# Side-chain swaps in a nanobody against a bacterial four helix bundle protein

The target is a bacterial four helix bundle protein: MRQQKPFRIALSDTNGSLALQLELFALVNLGLVQTLASGILSPTDAIYRFYHADNCLYVQKQFRNKEANAVMSHGVQLADLFESLPAEEAQREFYHELEKIRSLCLKLLEKKRSADPAQRATA

The starting binder is a nanobody, numbered sequentially along its chain: DVQLVESGGGLVQPGGSLRLSCAASGFTSDNYALGWFRQAPGKEREFIGAIDTRFDVTFYAISEKGRFTISRDNSKNTLYLQMNSLRPEDTAVYYCAKLDLLNPRRGTPDTYWGQGTLVTVSS

Computed backbone of the complex, before any changes:
């Protein structure tokens, strides 16, 4: 029986400017938040797919961005919530952490919009 | 050698404030969290909050209601706990800890603990 490995994202394989990479980072994380919130993706799957050590290092060394750092720190902790807390508390903290990640990602996207005069003109 | 030395505890009246300090030294890597726990008489040790030192991101126990603030002075390698609006139920020994980044909300056998500093909130 063939074992199928889940899809895994390596930020080091992305190309483009820092601004483009941060935009992609934010959009990917918004997708992860939605699939985590809906139960389609487990916290353990999210760590395997995205919040893994290689991506943490890439964000720390290459992005050096306060919001992206926070996204990774919160993302890494998602699975620990269910191992370290009673079930009801873990569920509340889980959704609280997802909302923090969502807010940080939206902040990253707003910074790009504000820095682009063409985007500001069409608002 | 890892050393964690807490200070700043003492007697304070209800409604008062205290700032605790933790001088940290002897660490061989940068991949850890520094945090605060407390233990009231006859109770289990309770997580308050921590800083992910890799990303410089603070996080708190879900029960924390915004009265406590954690900060760090990187130049002095000192962790702080600012406690406001103190209540008698905050009476406890407060511990600084070096924590595993994947399990920051509880102690493990590899956790390094300070000696503790006593905070007494009484009229």

All structures here are computer models, and every effect on binding is predicted from them rather than measured.

## Round 1: valine 57 to alanine

Val57, in the binder's CDR2 loop, rests against the target's Ala70 and Ser73. Swapping it for alanine is predicted to hurt binding severely.

The variant has no reliable placement on the target. Alanine lacks valine's two methyl branches, so it probably leaves a gap over these small helix residues. The starting design remains the current lead.

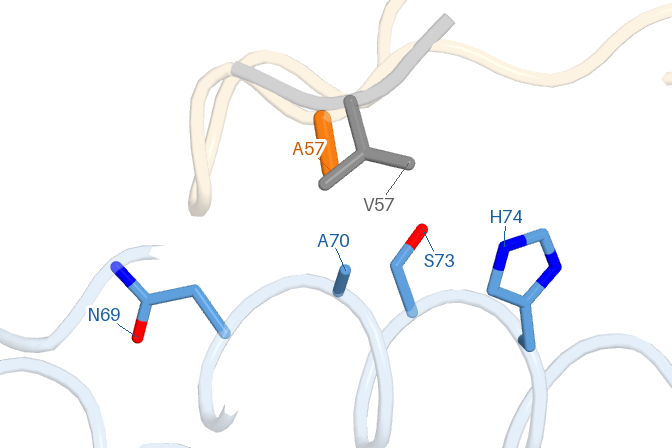
Valine 57 to alanine, with the old side chain in gray, the new one in orange, and target residues Asn69, Ala70, Ser73 and His74 in blue. Throughout, dashed lines are the polar contacts of just the one model drawn; the text goes by what most predictions agree on, which may be fewer bonds.

## Round 2: phenylalanine 55 to histidine

Phe55 in CDR2 lies across the target's Cys56, Gln60, Asn69, Met72 and Ser73. With histidine here, the modelled complex binds far less tightly than the current lead.

No convincing bound arrangement emerges. Histidine keeps a flat ring, but it is smaller and more polar, which likely suits the sulfur-containing side chains of this patch poorly.

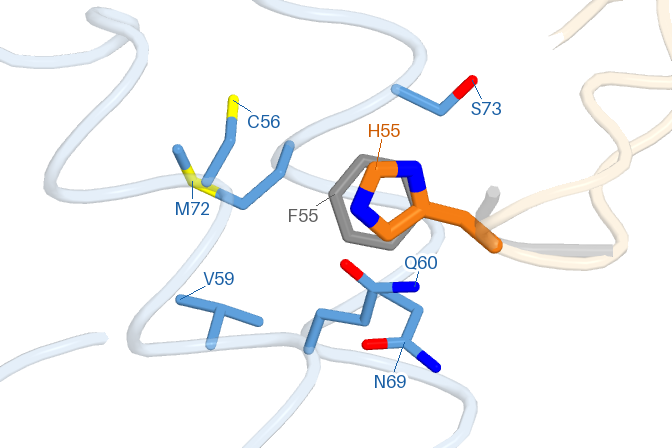
Phenylalanine 55 to histidine, overlaid on the earlier pose, with target residues Cys56, Gln60, Asn69, Met72 and Ser73.

## Round 3: aspartate 52 to threonine

Asp52 in CDR2 sits against the target's Ser73 and forms a hydrogen bond with it. Threonine is predicted to render the binder much less potent.

The model cannot place this variant with confidence. Threonine can form hydrogen bonds, but its short, neutral side chain may be a poor substitute for a carboxylate facing the serine hydroxyl.

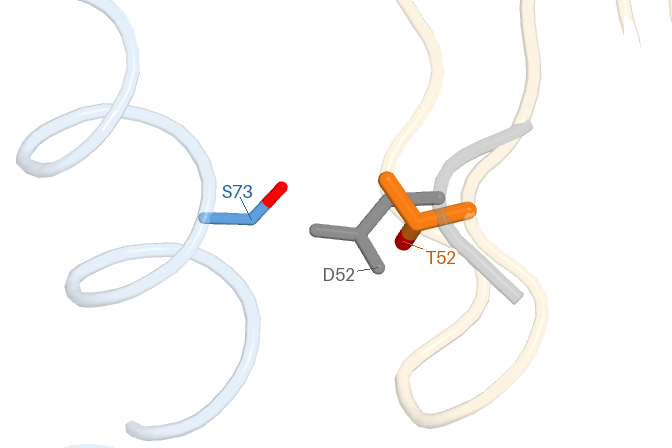
Aspartate 52 to threonine, overlaid on the earlier pose, beside target Ser73.

## Round 4: arginine 105 to tyrosine

Arg105, in the binder's CDR3 loop, leans on the target's Leu81 and Ser84. In the prediction, the tyrosine variant looks like a far worse binder than the current lead.

Its position on the target is uncertain. A rigid, neutral ring replaces a flexible, positive chain, plausibly a poor trade near acidic target residues such as Asp80.

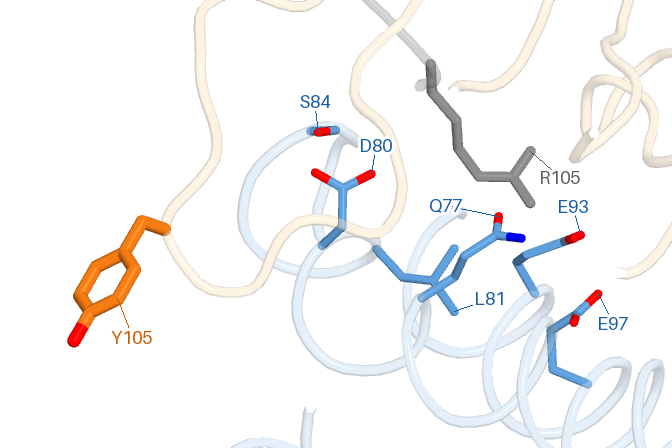
Arginine 105 to tyrosine, overlaid on the earlier pose, with target residues Gln77, Asp80, Leu81, Ser84, Glu93 and Glu97.

## Round 5: aspartate 52 to arginine

This swap replaces the binder's Asp52, the partner of target Ser73, with arginine. The computed effect on binding, judged against the current lead, is a large reduction.

No dependable complex results. Arginine is much longer and donates hydrogen bonds where aspartate accepts them, so both size and chemistry may be at fault.

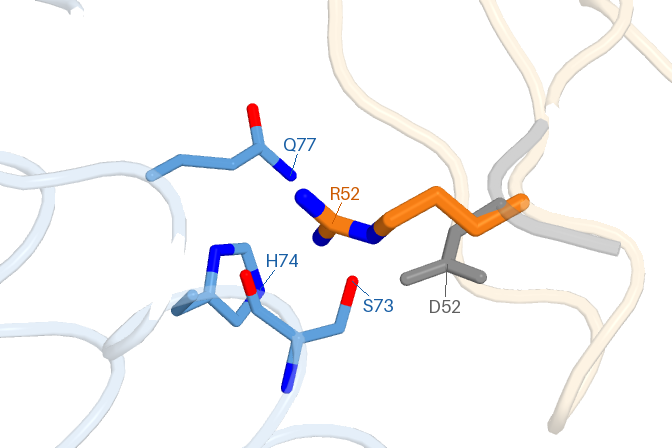
Aspartate 52 to arginine, overlaid on the earlier pose, with target residues Ser73, His74 and Gln77.

## Round 6: asparagine 103 to arginine

Asn103 in CDR3 only grazes the target's Asp80 and Glu83. Swapping it for arginine is predicted to help binding.

Arg103 forms a salt bridge with target Glu83. Its added reach and positive charge probably suit this acidic stretch of helix. The variant becomes the current lead.

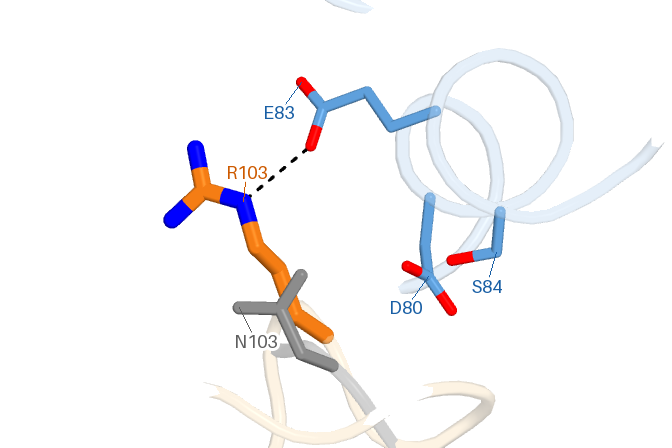
Asparagine 103 to arginine, with target residues Asp80, Glu83 and Ser84.

## Round 7: aspartate 52 to asparagine

In the current lead, Asp52 retains its hydrogen bond to target Ser73. With asparagine in its place, the complex is expected to hold together far less tightly.

The variant finds no well-defined position on the target. Because asparagine is nearly the same size and shape as aspartate, the result suggests that the charged carboxylate itself matters.

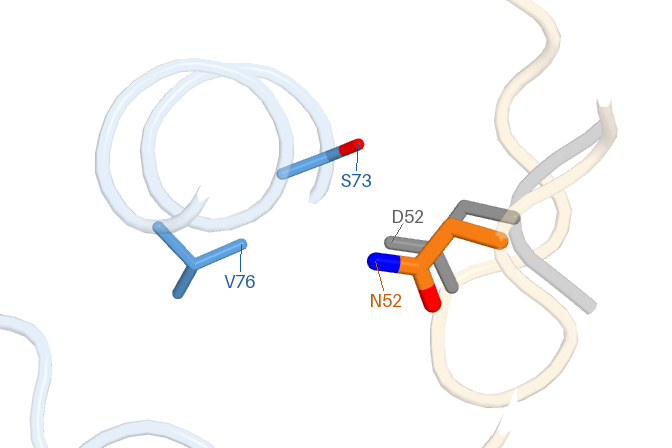
Aspartate 52 to asparagine, with target residues Ser73 and Val76.

## Round 8: arginine 105 to asparagine

The binder's Arg105 now touches the target's Asp80, Leu81 and Ser84. It also makes a hydrogen bond to Gln77, and both a salt bridge and a backbone hydrogen bond to Asp80. Asparagine renders the binder much less potent in the prediction.

No trustworthy pose is found. Asparagine, like tyrosine, is neutral, which points to a need for arginine's combination of charge and flexible length.

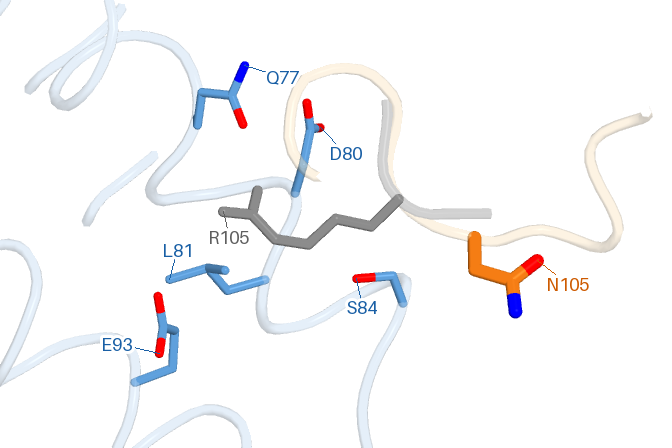
Arginine 105 to asparagine, with target residues Gln77, Asp80, Leu81, Ser84 and Glu93.

## Round 9: proline 104 to leucine

Pro104 in CDR3 lies against the target's Gln77 and Asp80. As modelled, the leucine variant looks like a better binder than the current lead.

Leu104 keeps only the Gln77 contact, and its surroundings shift. The binder's Phe59 gains contact with target Ser73 and His74, and its Leu101 gains a backbone hydrogen bond to Gln77. In exchange, binder Leu102 eases off target Val76, Arg103 loses its salt bridge to Glu83, and Arg105 loses its hydrogen bond to Gln77.

Removing proline's backbone constraint may let the loop settle into a better overall fit despite those losses. This variant becomes the current lead.

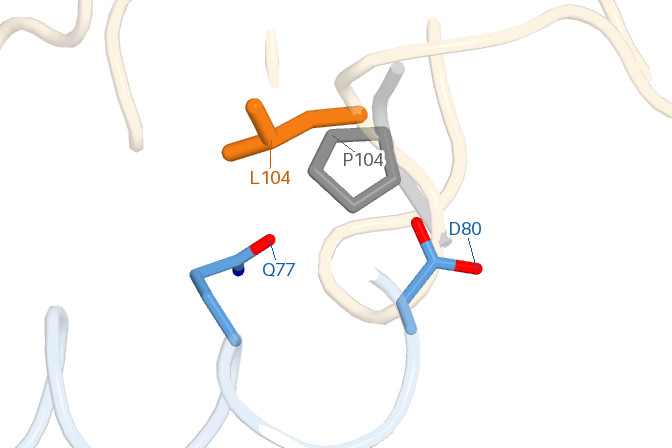
Proline 104 to leucine, with target residues Gln77 and Asp80.

## Round 10: threonine 53 to isoleucine, leucine 101 to proline and leucine 102 to glutamate

Thr53 in CDR2, which has no lasting target contact, becomes isoleucine. In CDR3, Leu101, with its backbone hydrogen bond to target Gln77, becomes proline, and Leu102, which brushes target Val76, Gln77 and Asp80, becomes glutamate. The predicted effect on binding, judged against the current lead, is an improvement.

Ile53 also lacks a lasting contact. Pro101 gives up the hydrogen bond and merely skims target Val76 and Gln77, while Glu102 settles against Val76. In CDR1, Asp30 gains a hydrogen bond to target Gln60.

Proline may steady a useful loop shape, but no swap is tested alone, so none can take the credit. All three are carried into the current lead.

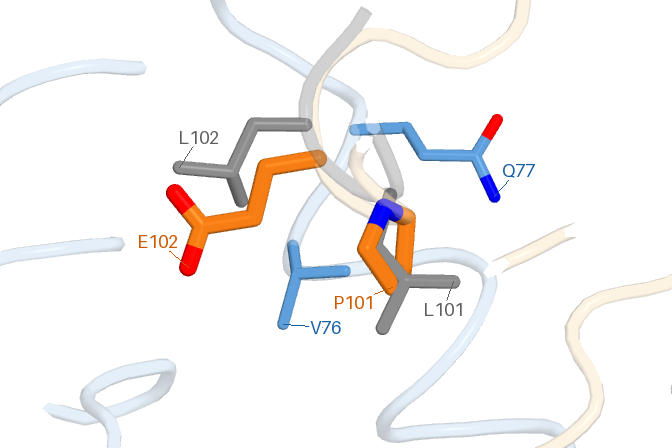
Leucine 101 to proline and leucine 102 to glutamate, with target residues Val76 and Gln77.

## Round 11: leucine 99 to glycine

Leu99 in CDR3 makes no consistent contact with the target. Swapping it for glycine is predicted to hurt binding greatly.

Gly99 makes none either, yet the interface changes. Binder Phe59 loses target Ser73 and His74, and Leu104 loses Gln77, although binder Val57 gains contact with target Asn69. Leucine probably supports the loop from within, in a way that flexible glycine cannot. Leu99 stays.

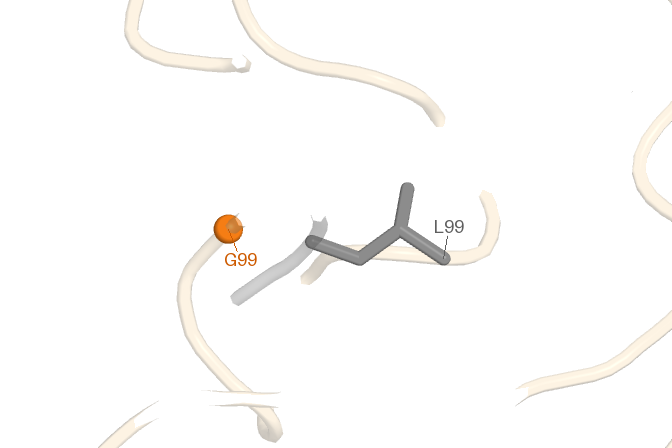
Leucine 99 to glycine, with no target residue near enough to be drawn.

## Round 12: phenylalanine 55 to glutamate

The binder's Phe55 still covers the target's Cys56, Gln60, Asn69, Met72 and Ser73. The glutamate variant is computed to bind far less tightly than the current lead.

Its bound position is unresolved. Glutamate removes the broad nonpolar ring and would likely bury a charge on a patch with no opposite charge to offset it.

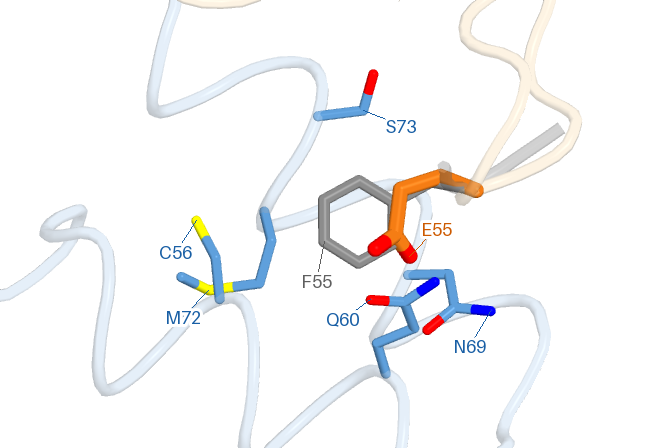
Phenylalanine 55 to glutamate, overlaid on the earlier pose, with target residues Cys56, Gln60, Asn69, Met72 and Ser73.

## Round 13: aspartate 52 to histidine

Here the binder's Asp52, hydrogen-bonded to target Ser73, becomes histidine. The swap is expected to render the binder far less potent.

The model offers no firm placement. Histidine can accept a hydrogen bond, but its bulkier, mostly neutral ring apparently cannot stand in for the carboxylate.

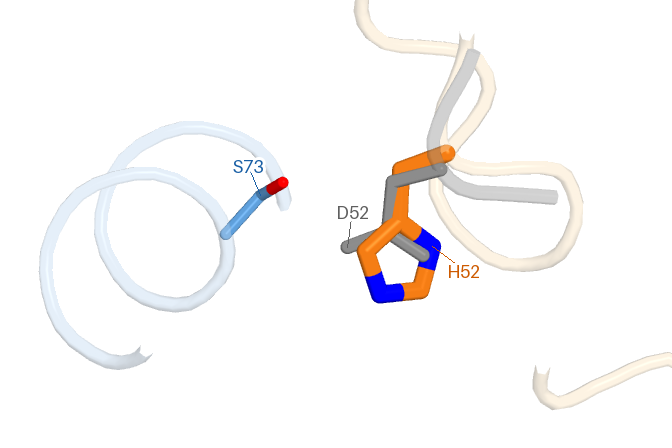
Aspartate 52 to histidine, beside target Ser73.

## Round 14: aspartate 30 to serine, phenylalanine 55 to tyrosine and arginine 105 to isoleucine

The binder's Asp30, hydrogen-bonded to target Gln60, becomes serine, and its Phe55, on the patch around target Cys56 and Met72, becomes tyrosine. Isoleucine replaces Arg105, which now touches the target's Leu81, hydrogen-bonds to Gln77 and forms salt bridges with Glu93 and Glu97. In the prediction, this variant looks like a much worse binder than the current lead.

It cannot be positioned reliably. Isoleucine forms no salt bridges, tyrosine's hydroxyl may crowd the patch, and serine may fall short of Gln60. Any of these could contribute, and this round cannot separate them.

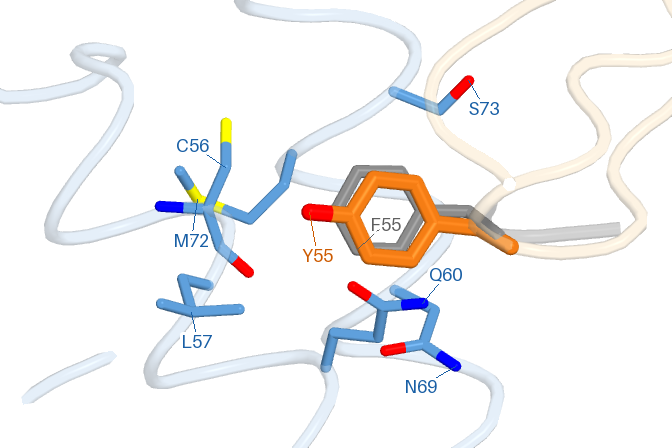
Phenylalanine 55 to tyrosine, overlaid on the earlier pose, with target residues Cys56, Leu57, Gln60, Asn69, Met72 and Ser73.

## Round 15: arginine 103 to serine

The binder's Arg103 now rests against target Asp80. The predicted effect of swapping it for serine, judged against the current lead, is about neutral.

Ser103 makes only glancing contact with Asp80. Arginine's salt bridge to target Glu83 has been absent since round 9, which may explain why a once helpful side chain now seems dispensable. The current lead keeps Arg103.

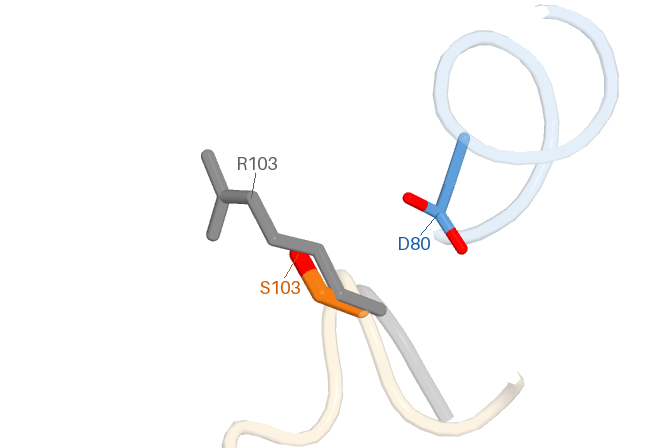
Arginine 103 to serine, beside target Asp80.

## Round 16: aspartate 52 to leucine

The binder's Asp52, still hydrogen-bonded to target Ser73, is swapped for leucine. This is predicted to hurt binding severely.

No credible bound pose appears. Leucine branches much as aspartate does, but its side chain cannot form hydrogen bonds, again suggesting that shape alone is not enough here.

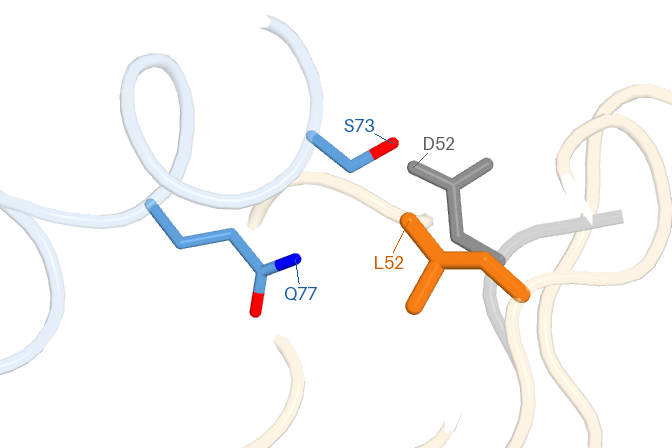
Aspartate 52 to leucine, overlaid on the earlier pose, with target residues Ser73 and Gln77.

## The resulting design

The best design overall is the lead from round 10, which is predicted to bind far better than the start. It carries threonine 53 to isoleucine, leucine 101 to proline, leucine 102 to glutamate, asparagine 103 to arginine and proline 104 to leucine.

Its sequence is: DVQLVESGGGLVQPGGSLRLSCAASGFTSDNYALGWFRQAPGKEREFIGAIDIRFDVTFYAISEKGRFTISRDNSKNTLYLQMNSLRPEDTAVYYCAKLDPERLRRGTPDTYWGQGTLVTVSS

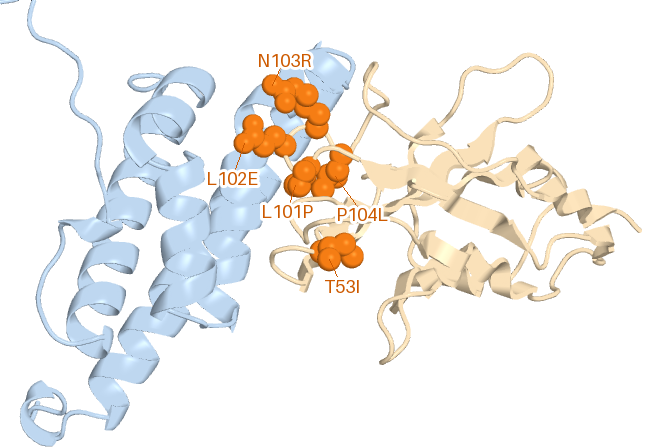
The whole final complex, with the target in pale blue, the binder in pale orange and the side chains that differ from the start as orange spheres.

## What this target wants from a binder

In CDR2, the predictions favor a precise fit around the target's Ser73. Binder position 52 calls for a short carboxylate, since threonine, arginine, asparagine, histidine and leucine all fare far worse than aspartate. Position 55 favors a nonpolar aromatic ring over target Cys56 and Met72, and position 57 favors valine's bulk against target Ala70 and Ser73.

In CDR3, they favor a long, positive side chain at 105, where arginine reaches target Glu93 and Glu97. Leucine is preferred to proline at 104, beside target Gln77, and in the final loop position 103 accepts serine about as well as arginine. The binder's Ile53, Pro101 and Glu102 are supported only as a set.

Other modelled contacts are never tested by a single swap. The binder's Asp30 and Arg54 meet target Gln60, its Phe59 covers target Ser73, His74 and Gln77, its framework Ile62 touches target Glu89 and Glu93, and its Arg106 forms a salt bridge with target Asp80.

The predictions argue against removing the binder's charge at 52 or 105, putting a polar residue at 55, or shrinking 57. They also disfavor glycine at 99, where leucine appears to support the interface without being part of it.